The target is UPF0538 protein C2orf76 homolog isoform X1, from Elasmobranchii.

Target sequence: MSSEKITVTVRLVRSFEHRNFKPVVYHDVNVNQSVKEFLSFLQNDVSSKPGLPPPFRKHTYDTLKIIHQAHGAKTNDLVVSLDNDDQLILKETSTLKEAGVAHETEMAYFKKEDYETYKTNPVVIW

Starting minibinder sequence: GLFAILRRLRRIYGGLPRRIRRKARRVMRLLRRVDALGNPAARSFLRFIDKDVMEMVKEDLSEKDKELYPDLFIEDLEKFLEAQRKARANQ

In silico complex, binder last:
């Protein structure tokens, strides 16, 4: 029963190359909901979230990708891994559980167009 | 450039309470430190920050929203400066 409600962190990404992001923690997330349902929830919550600066509230996000951290890897070097899109980008028709989301999972939430552009030339400006 | 960003920030914050103006002055000090680095990364980052500042001028922001921007800018500028400091230490 408690394993059906999880806590996750959503990293709102405005820019990959400028490492511009903010984490938001969500409690009581139903792991059995569809990714589509969770994306709809995030869209509504983020756009009206008190305390979130306007640039983050106004930015368009459409894609979730699990942030996978290998042992010993530095998380501050990349906003999100550029590998394993097929496995780590959440598919709308899956449940969160089927997509690999579990308690304390961190996910990047971003505009796919920005991500694809960044993958073409993945230089971090600093 | 830097001068235009500073002018816009002074215009936006000049009439607000002292606690908010103090944060804006801290933002301006950090912007000067970033500009002083003089490298392409710093120029690109200042342009990124300036997009937000220009949007602030364009929008009719509430006082609450104006307060959120200094905290955002301080966090972003300090993160950038720390990354630049670490990069120089590794040369």

All structures and binding outcomes described here are computational predictions, and none has been measured.

The first variant changes the binder's alanine 24 to valine and leucine 61 to proline. Predicted binding is better than that of the starting design. Neither position, in helix 2 and a loop respectively, holds a lasting contact with the target before or after. Proline may stiffen the loop, but the contacts do not explain the gain. Both mutations are carried forward in the running best.

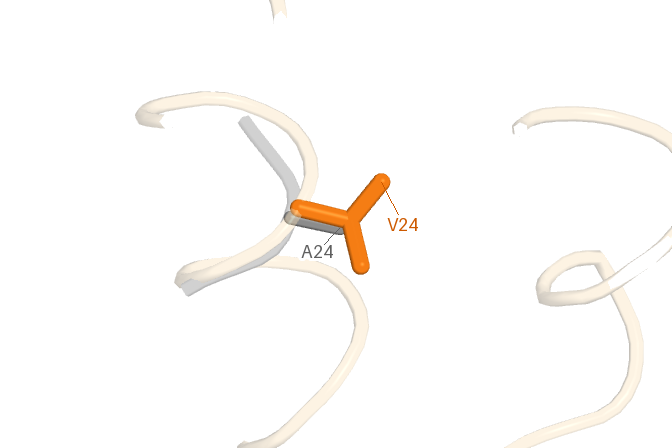
Alanine 24 to valine, with no target residue near enough to draw; close-ups show old side chains in gray, new ones in orange and target residues in blue. These views use one predicted model apiece and draw its polar contacts as dashes; only those that persist from model to model count as bonds in the text.

After mutation of phenylalanine 45 to leucine and lysine 79 to leucine, predicted binding remains comparable. In helix 3, Phe45 rests against the target's His18 and Trp126, whereas leucine only grazes His18. In helix 4, Leu79 gives up lysine's hydrogen bond to the target's Arg19 backbone and merely brushes Trp126 and Asn76. A new contact between binder Phe48 and target Arg14 may compensate. The running best stands.

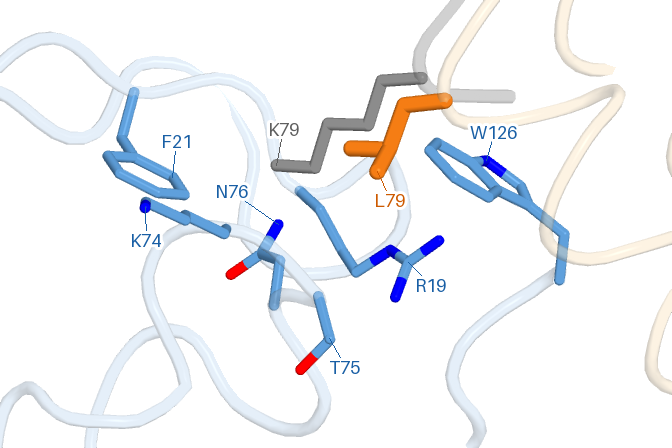
Lysine 79 to leucine, with target Arg19, Asn76 and Trp126.

The variant with alanine 41 to serine and aspartate 52 to asparagine, both in helix 3, is modelled as a much weaker binder. Ser41 keeps alanine's contact with target Ile125, hydrogen-bonds to its backbone and reaches Trp126, which binder Phe45 no longer touches. Neutral Asn52 reduces a salt bridge with target Arg14 to a hydrogen bond and leaves Pro55. The added hydrogen bond apparently cannot offset these losses.

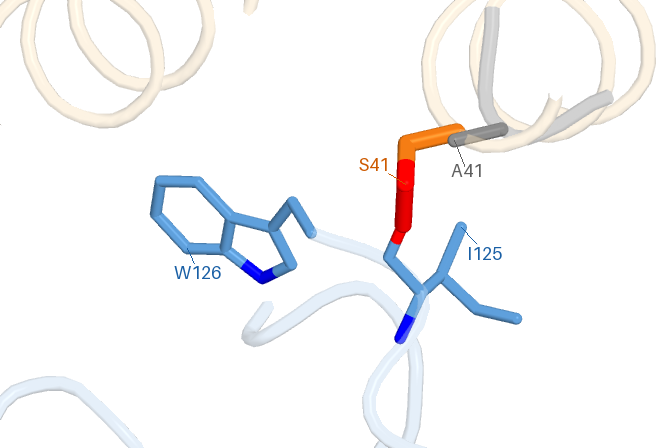
Alanine 41 to serine, with target Ile125 and Trp126.

Carrying alanine 41 to threonine and phenylalanine 48 to lysine, the binder is greatly impaired in predicted binding. Thr41 shifts from the target's Ile125 to Trp126. The Phe48 ring in helix 3 covers target Ser15, His18 and Asn20; lysine retains only His18 and brings a positive charge close to Arg14. Repulsion may explain why binder Asp52 loses Arg14 and Pro55. Binder Leu68 also parts from target Pro54.

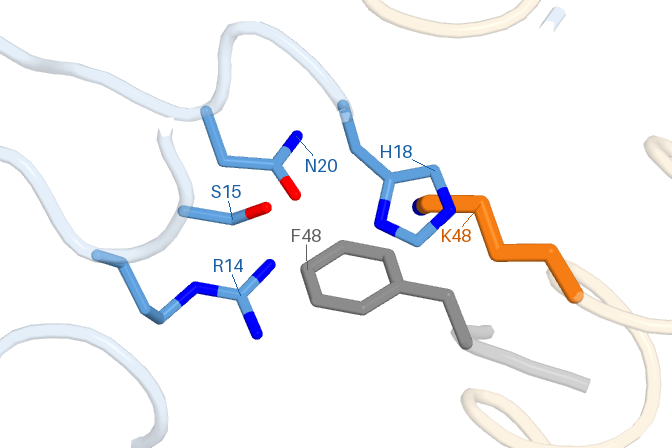
Phenylalanine 48 to lysine, with target Arg14, Ser15, His18 and Asn20.

Changing glutamate 59 to alanine and alanine 83 to lysine sharply reduces predicted binding. The loop residue Glu59 forms a salt bridge with target Lys58, which alanine scarcely reaches. In helix 4, Lys83 keeps alanine's contact with target Trp126 and pairs with Asp77, but also lies against the like-charged Arg19. The lost bridge and this repulsion could both contribute.

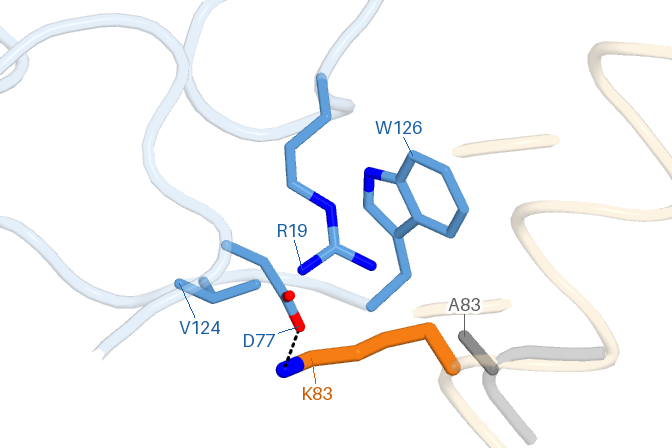
Alanine 83 to lysine, with target Arg19, Asp77 and Trp126.

Against the running best, phenylalanine 48 to leucine with glutamate 59 to aspartate is predicted to give a far poorer binder. The complex cannot be modelled reliably, so the new contacts are unknown. Leucine lacks the flat ring that covers the target's His18 region, and the shorter aspartate may struggle to reach target Lys58.

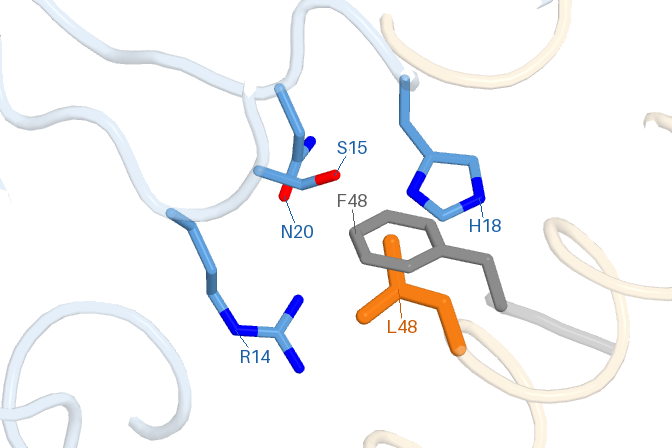
Phenylalanine 48 to leucine, with target Arg14, Ser15, His18 and Asn20.

With serine 44 to tyrosine and glutamate 59 to glutamine, the computed outcome is far worse. No dependable binding arrangement emerges. In the running best, the small Ser44 of helix 3 hydrogen-bonds to target His18, where tyrosine may be too bulky. Glutamine matches glutamate's length but lacks the charge that attracts target Lys58.

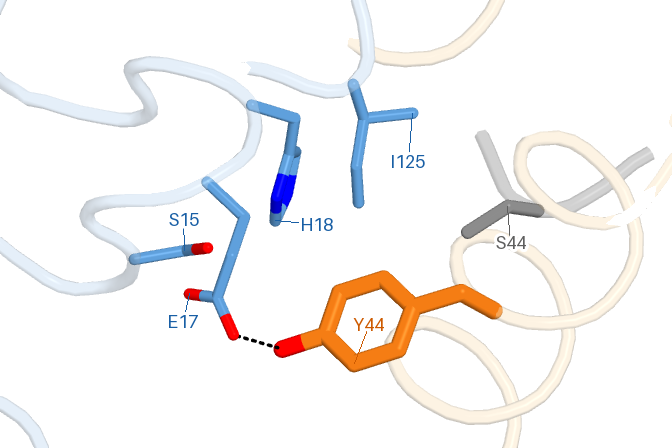
Serine 44 to tyrosine, with target Ser15, Glu17, His18 and Ile125.

When serine 44 to tyrosine accompanies phenylalanine 48 to glutamate, predicted binding deteriorates severely. The binder's placement is again uncertain. Glutamate might seem a natural partner for the target's nearby Arg14, but it removes the aromatic surface against Ser15, His18 and Asn20. Its effect cannot be separated from the tyrosine's.

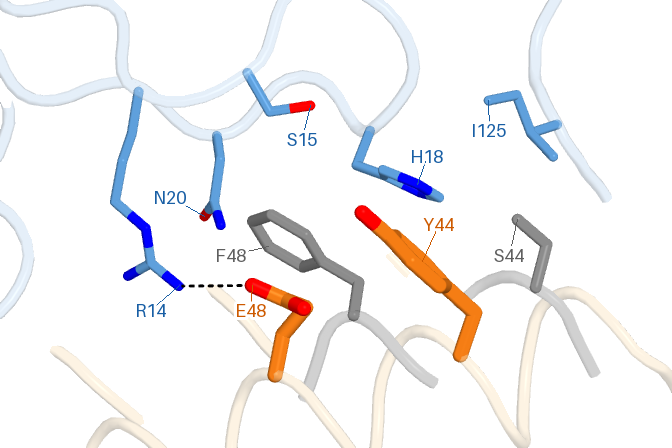
Phenylalanine 48 to glutamate and serine 44 to tyrosine, with target Arg14, His18, Asn20 and Ile125.

The variant with aspartate 52 to glutamate and leucine 68 to methionine appears weaker in the prediction. Glu52 preserves the salt bridge to target Arg14 and the contact with Pro55. In helix 4, Met68 lies along target Gly51, Pro53 and Pro54 as leucine does, and adds Leu52. The contacts offer no explanation, although longer, more flexible side chains generally cost more to hold in place.

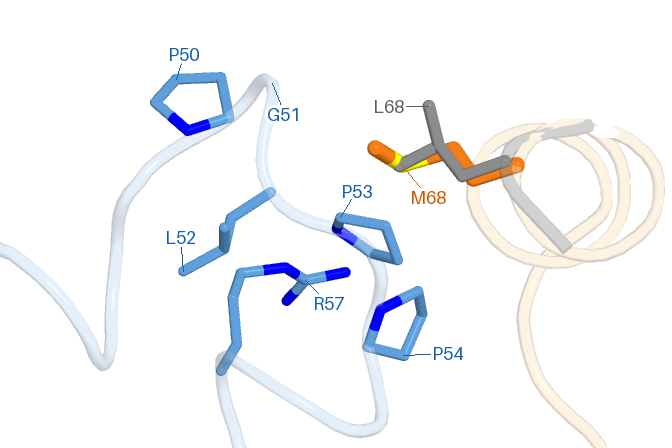
Leucine 68 to methionine, with target Gly51, Leu52, Pro53 and Pro54.

Carrying phenylalanine 45 to tryptophan and glutamate 75 to lysine, the binder is essentially unchanged in predicted binding. Trp45 keeps target His18 and trades the Trp126 contact for a hydrogen bond to the Ile125 backbone. Charge reversal at position 75, in helix 4, removes a salt bridge with target Lys22. Binder Lys79 loses its bond to Arg19, while Phe48 gains the target's Arg14 and Gln84 bonds to the Trp126 backbone. Gains and losses seem to balance, and neither mutation is kept.

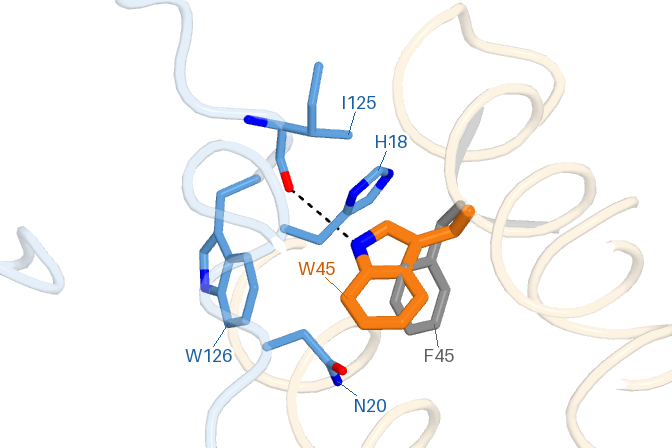
Phenylalanine 45 to tryptophan, with target His18, Ile125 and Trp126.

Mutating glutamate 59 to glycine and leucine 72 to phenylalanine reduces predicted binding. In helix 4, Phe72 meets the same target residues as leucine: Pro53, Pro55 and Phe56. Glycine abandons the salt bridge to target Lys58 and may loosen the loop, making it the likelier, though unproven, cause.

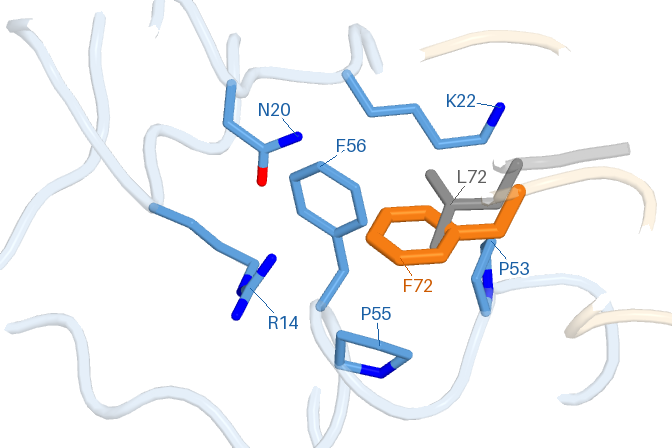
Leucine 72 to phenylalanine, with target Pro53, Pro55 and Phe56.

Phenylalanine 48 to leucine together with phenylalanine 80 to tryptophan is expected to leave a much poorer binder. Leu48 keeps target His18 and Asn20 but loses Ser15. Phe80, in helix 4, sits against target Trp126, whereas tryptophan makes only glancing contact with it, His18 and Ile125. Binder Phe45 and Lys79 also lose Trp126, and Lys79 its bond to Arg19, while Gln84 and Ala87 now meet the Trp126 side of the target. The larger ring may disturb the cluster around that tryptophan.

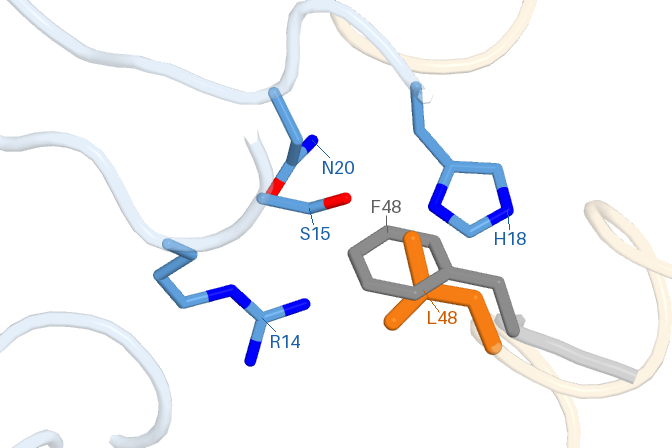
Phenylalanine 48 to leucine, shown beside target Arg14, Ser15, His18 and Asn20.

For aspartate 65 to glutamate and aspartate 76 to glycine, both in helix 4, the computed result is worse. Glu65 maintains the contact with target Pro54 and the salt bridge to Arg57. Gly76 forfeits a hydrogen bond to target Asn20 and only skims Trp126, while binder Leu72 loses Pro55. The missing bond and glycine's tendency to destabilize helices are plausible causes.

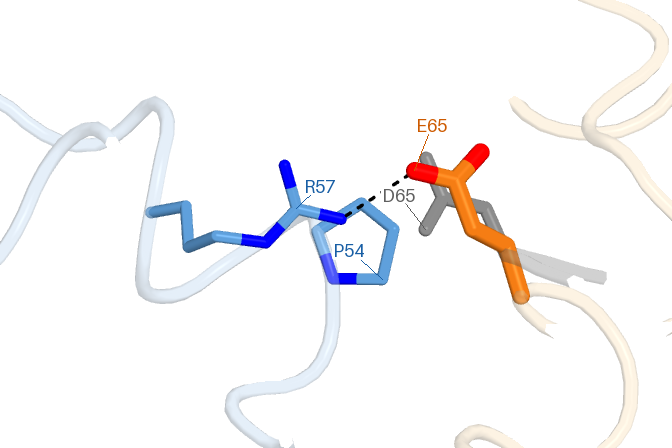
Aspartate 65 to glutamate, with target Pro54 and Arg57.

After leucine 68 to tyrosine and tyrosine 69 to tryptophan, predicted binding deteriorates greatly. The model finds no trustworthy complex. The original helix 4 residues fit against the target's proline-rich stretch, with Tyr69 on Pro54 and Pro55. Enlarging both may overcrowd this rigid surface.

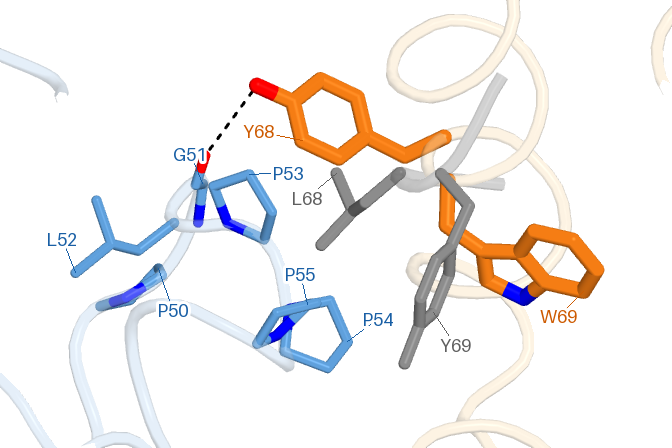
Leucine 68 to tyrosine and tyrosine 69 to tryptophan, with target residues Pro50 through Pro55.

The variant with serine 44 to valine and phenylalanine 80 to methionine is modelled as far weaker. Its position on the target is unresolved. Valine adds bulk and cannot form serine's hydrogen bond to target His18, and methionine removes the ring beside Trp126. Either could be responsible.

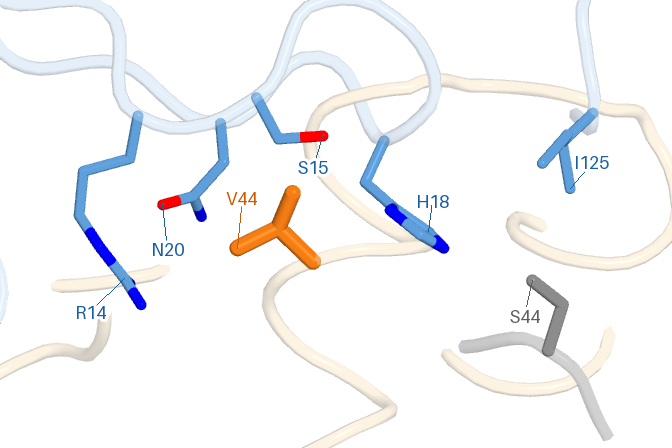
Serine 44 to valine, laid onto the earlier design's pose, with target Ser15, His18 and Ile125.

Carrying lysine 79 to tyrosine and phenylalanine 80 to valine, the binder is impaired in predicted binding. Tyr79 leans on target Arg19 but loses the backbone hydrogen bond and Trp126. Val80 still touches Trp126, and binder Ala41 and Phe48 gain the target's Trp126 and Arg14, respectively. Since the earlier leucine variant tolerates losing Lys79, the smaller side chain at position 80 is the stronger suspect.

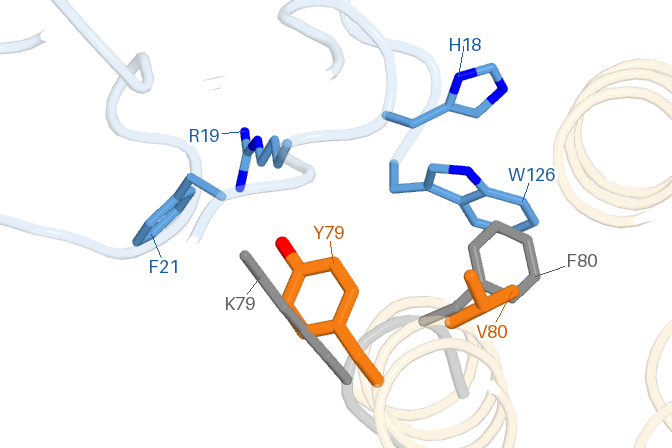
Lysine 79 to tyrosine and phenylalanine 80 to valine, with target His18, Arg19, Phe21 and Trp126.

Changing alanine 41 to aspartate and leucine 68 to phenylalanine greatly reduces predicted binding. Asp41 places a charge against the target's hydrophobic Ile125 and Trp126, and binder Phe45 loses Trp126, as in the Ser41 variant. Phe68 retains leucine's contacts, but binder Leu72 slips off target Phe56. Both larger side chains may displace their neighbors.

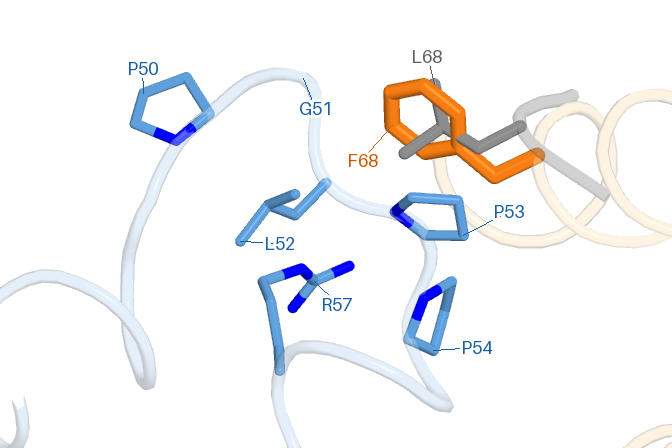
Leucine 68 to phenylalanine, with target Gly51, Pro53, Pro54 and Arg57.

Against the running best, glutamate 59 to aspartate with aspartate 65 to glutamine is predicted to give a much poorer binder. No reliable structure of the complex results. Shortening one acid and neutralizing the other may compromise the salt bridges to the adjacent target residues Lys58 and Arg57.

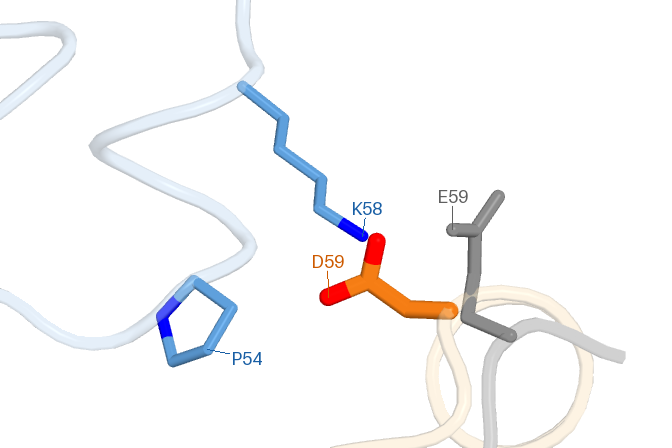
Glutamate 59 to aspartate, laid onto the earlier design's pose, with target Pro54 and Lys58.

With the binder's glycine 15 to lysine and lysine 58 to serine, the computed outcome is better. Neither position, in helices 1 and 3 respectively, engages the target consistently before or after. However, binder Glu55 now contacts target Lys58 and forms a salt bridge with it. Removing the binder's own lysine, one helical turn away, may free Glu55 for this role, though neither mutation is tested alone. Both are carried forward.

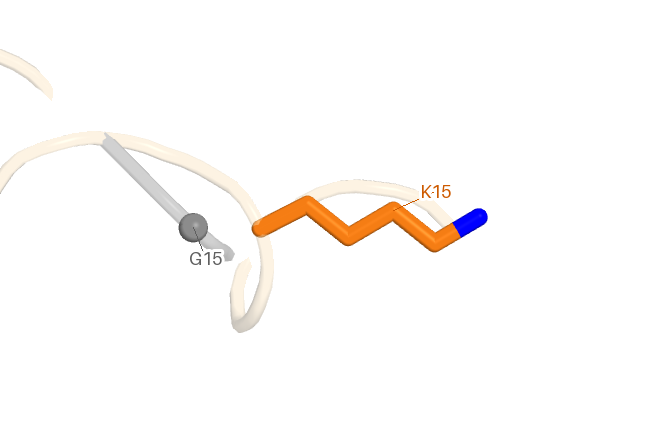
Glycine 15 to lysine, with no target residue near enough to draw.

This variant is the best overall and is predicted to bind better than the start, with a confidently modelled interface. It combines glycine 15 to lysine, alanine 24 to valine, lysine 58 to serine and leucine 61 to proline, all outside the contact surface.

Final sequence: GLFAILRRLRRIYGKLPRRIRRKVRRVMRLLRRVDALGNPAARSFLRFIDKDVMEMVSEDPSEKDKELYPDLFIEDLEKFLEAQRKARANQ

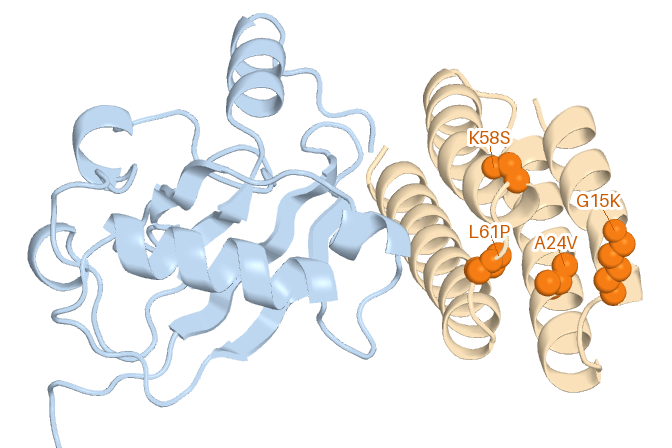
The whole final complex, with the target in pale blue, the binder in pale orange and side chains that differ from the start as orange spheres.

The predictions favor an interface carried by helices 3 and 4, although paired mutations leave each individual preference an inference. Binder Phe48 supplies an aromatic face to target Ser15, His18 and Asn20, and Phe80 meets Trp126, supported by Phe45, Lys79 and Ala83. Positions 41 and 44 favor small residues, alanine and serine, both resting against target Ile125 in the final model. Leu68, Tyr69 and Leu72 cover the target's proline-rich stretch from Gly51 to Phe56, where no variant with larger side chains improves the prediction.

Around this core, the models favor acids facing the target's positive charges: binder Asp52 toward Arg14, Asp65 toward Arg57, and Glu55 and Glu59 toward Lys58. Binder Asp76 adds a hydrogen bond to target Asn20, while positions 45, 75 and 79 appear more forgiving. The predictions argue against replacing Phe48, Phe80 or Glu59, enlarging positions 41, 44 or 68, and placing lysine beside the target's Arg14 or Arg19. They favor preserving these contacts while adjusting the scaffold around them.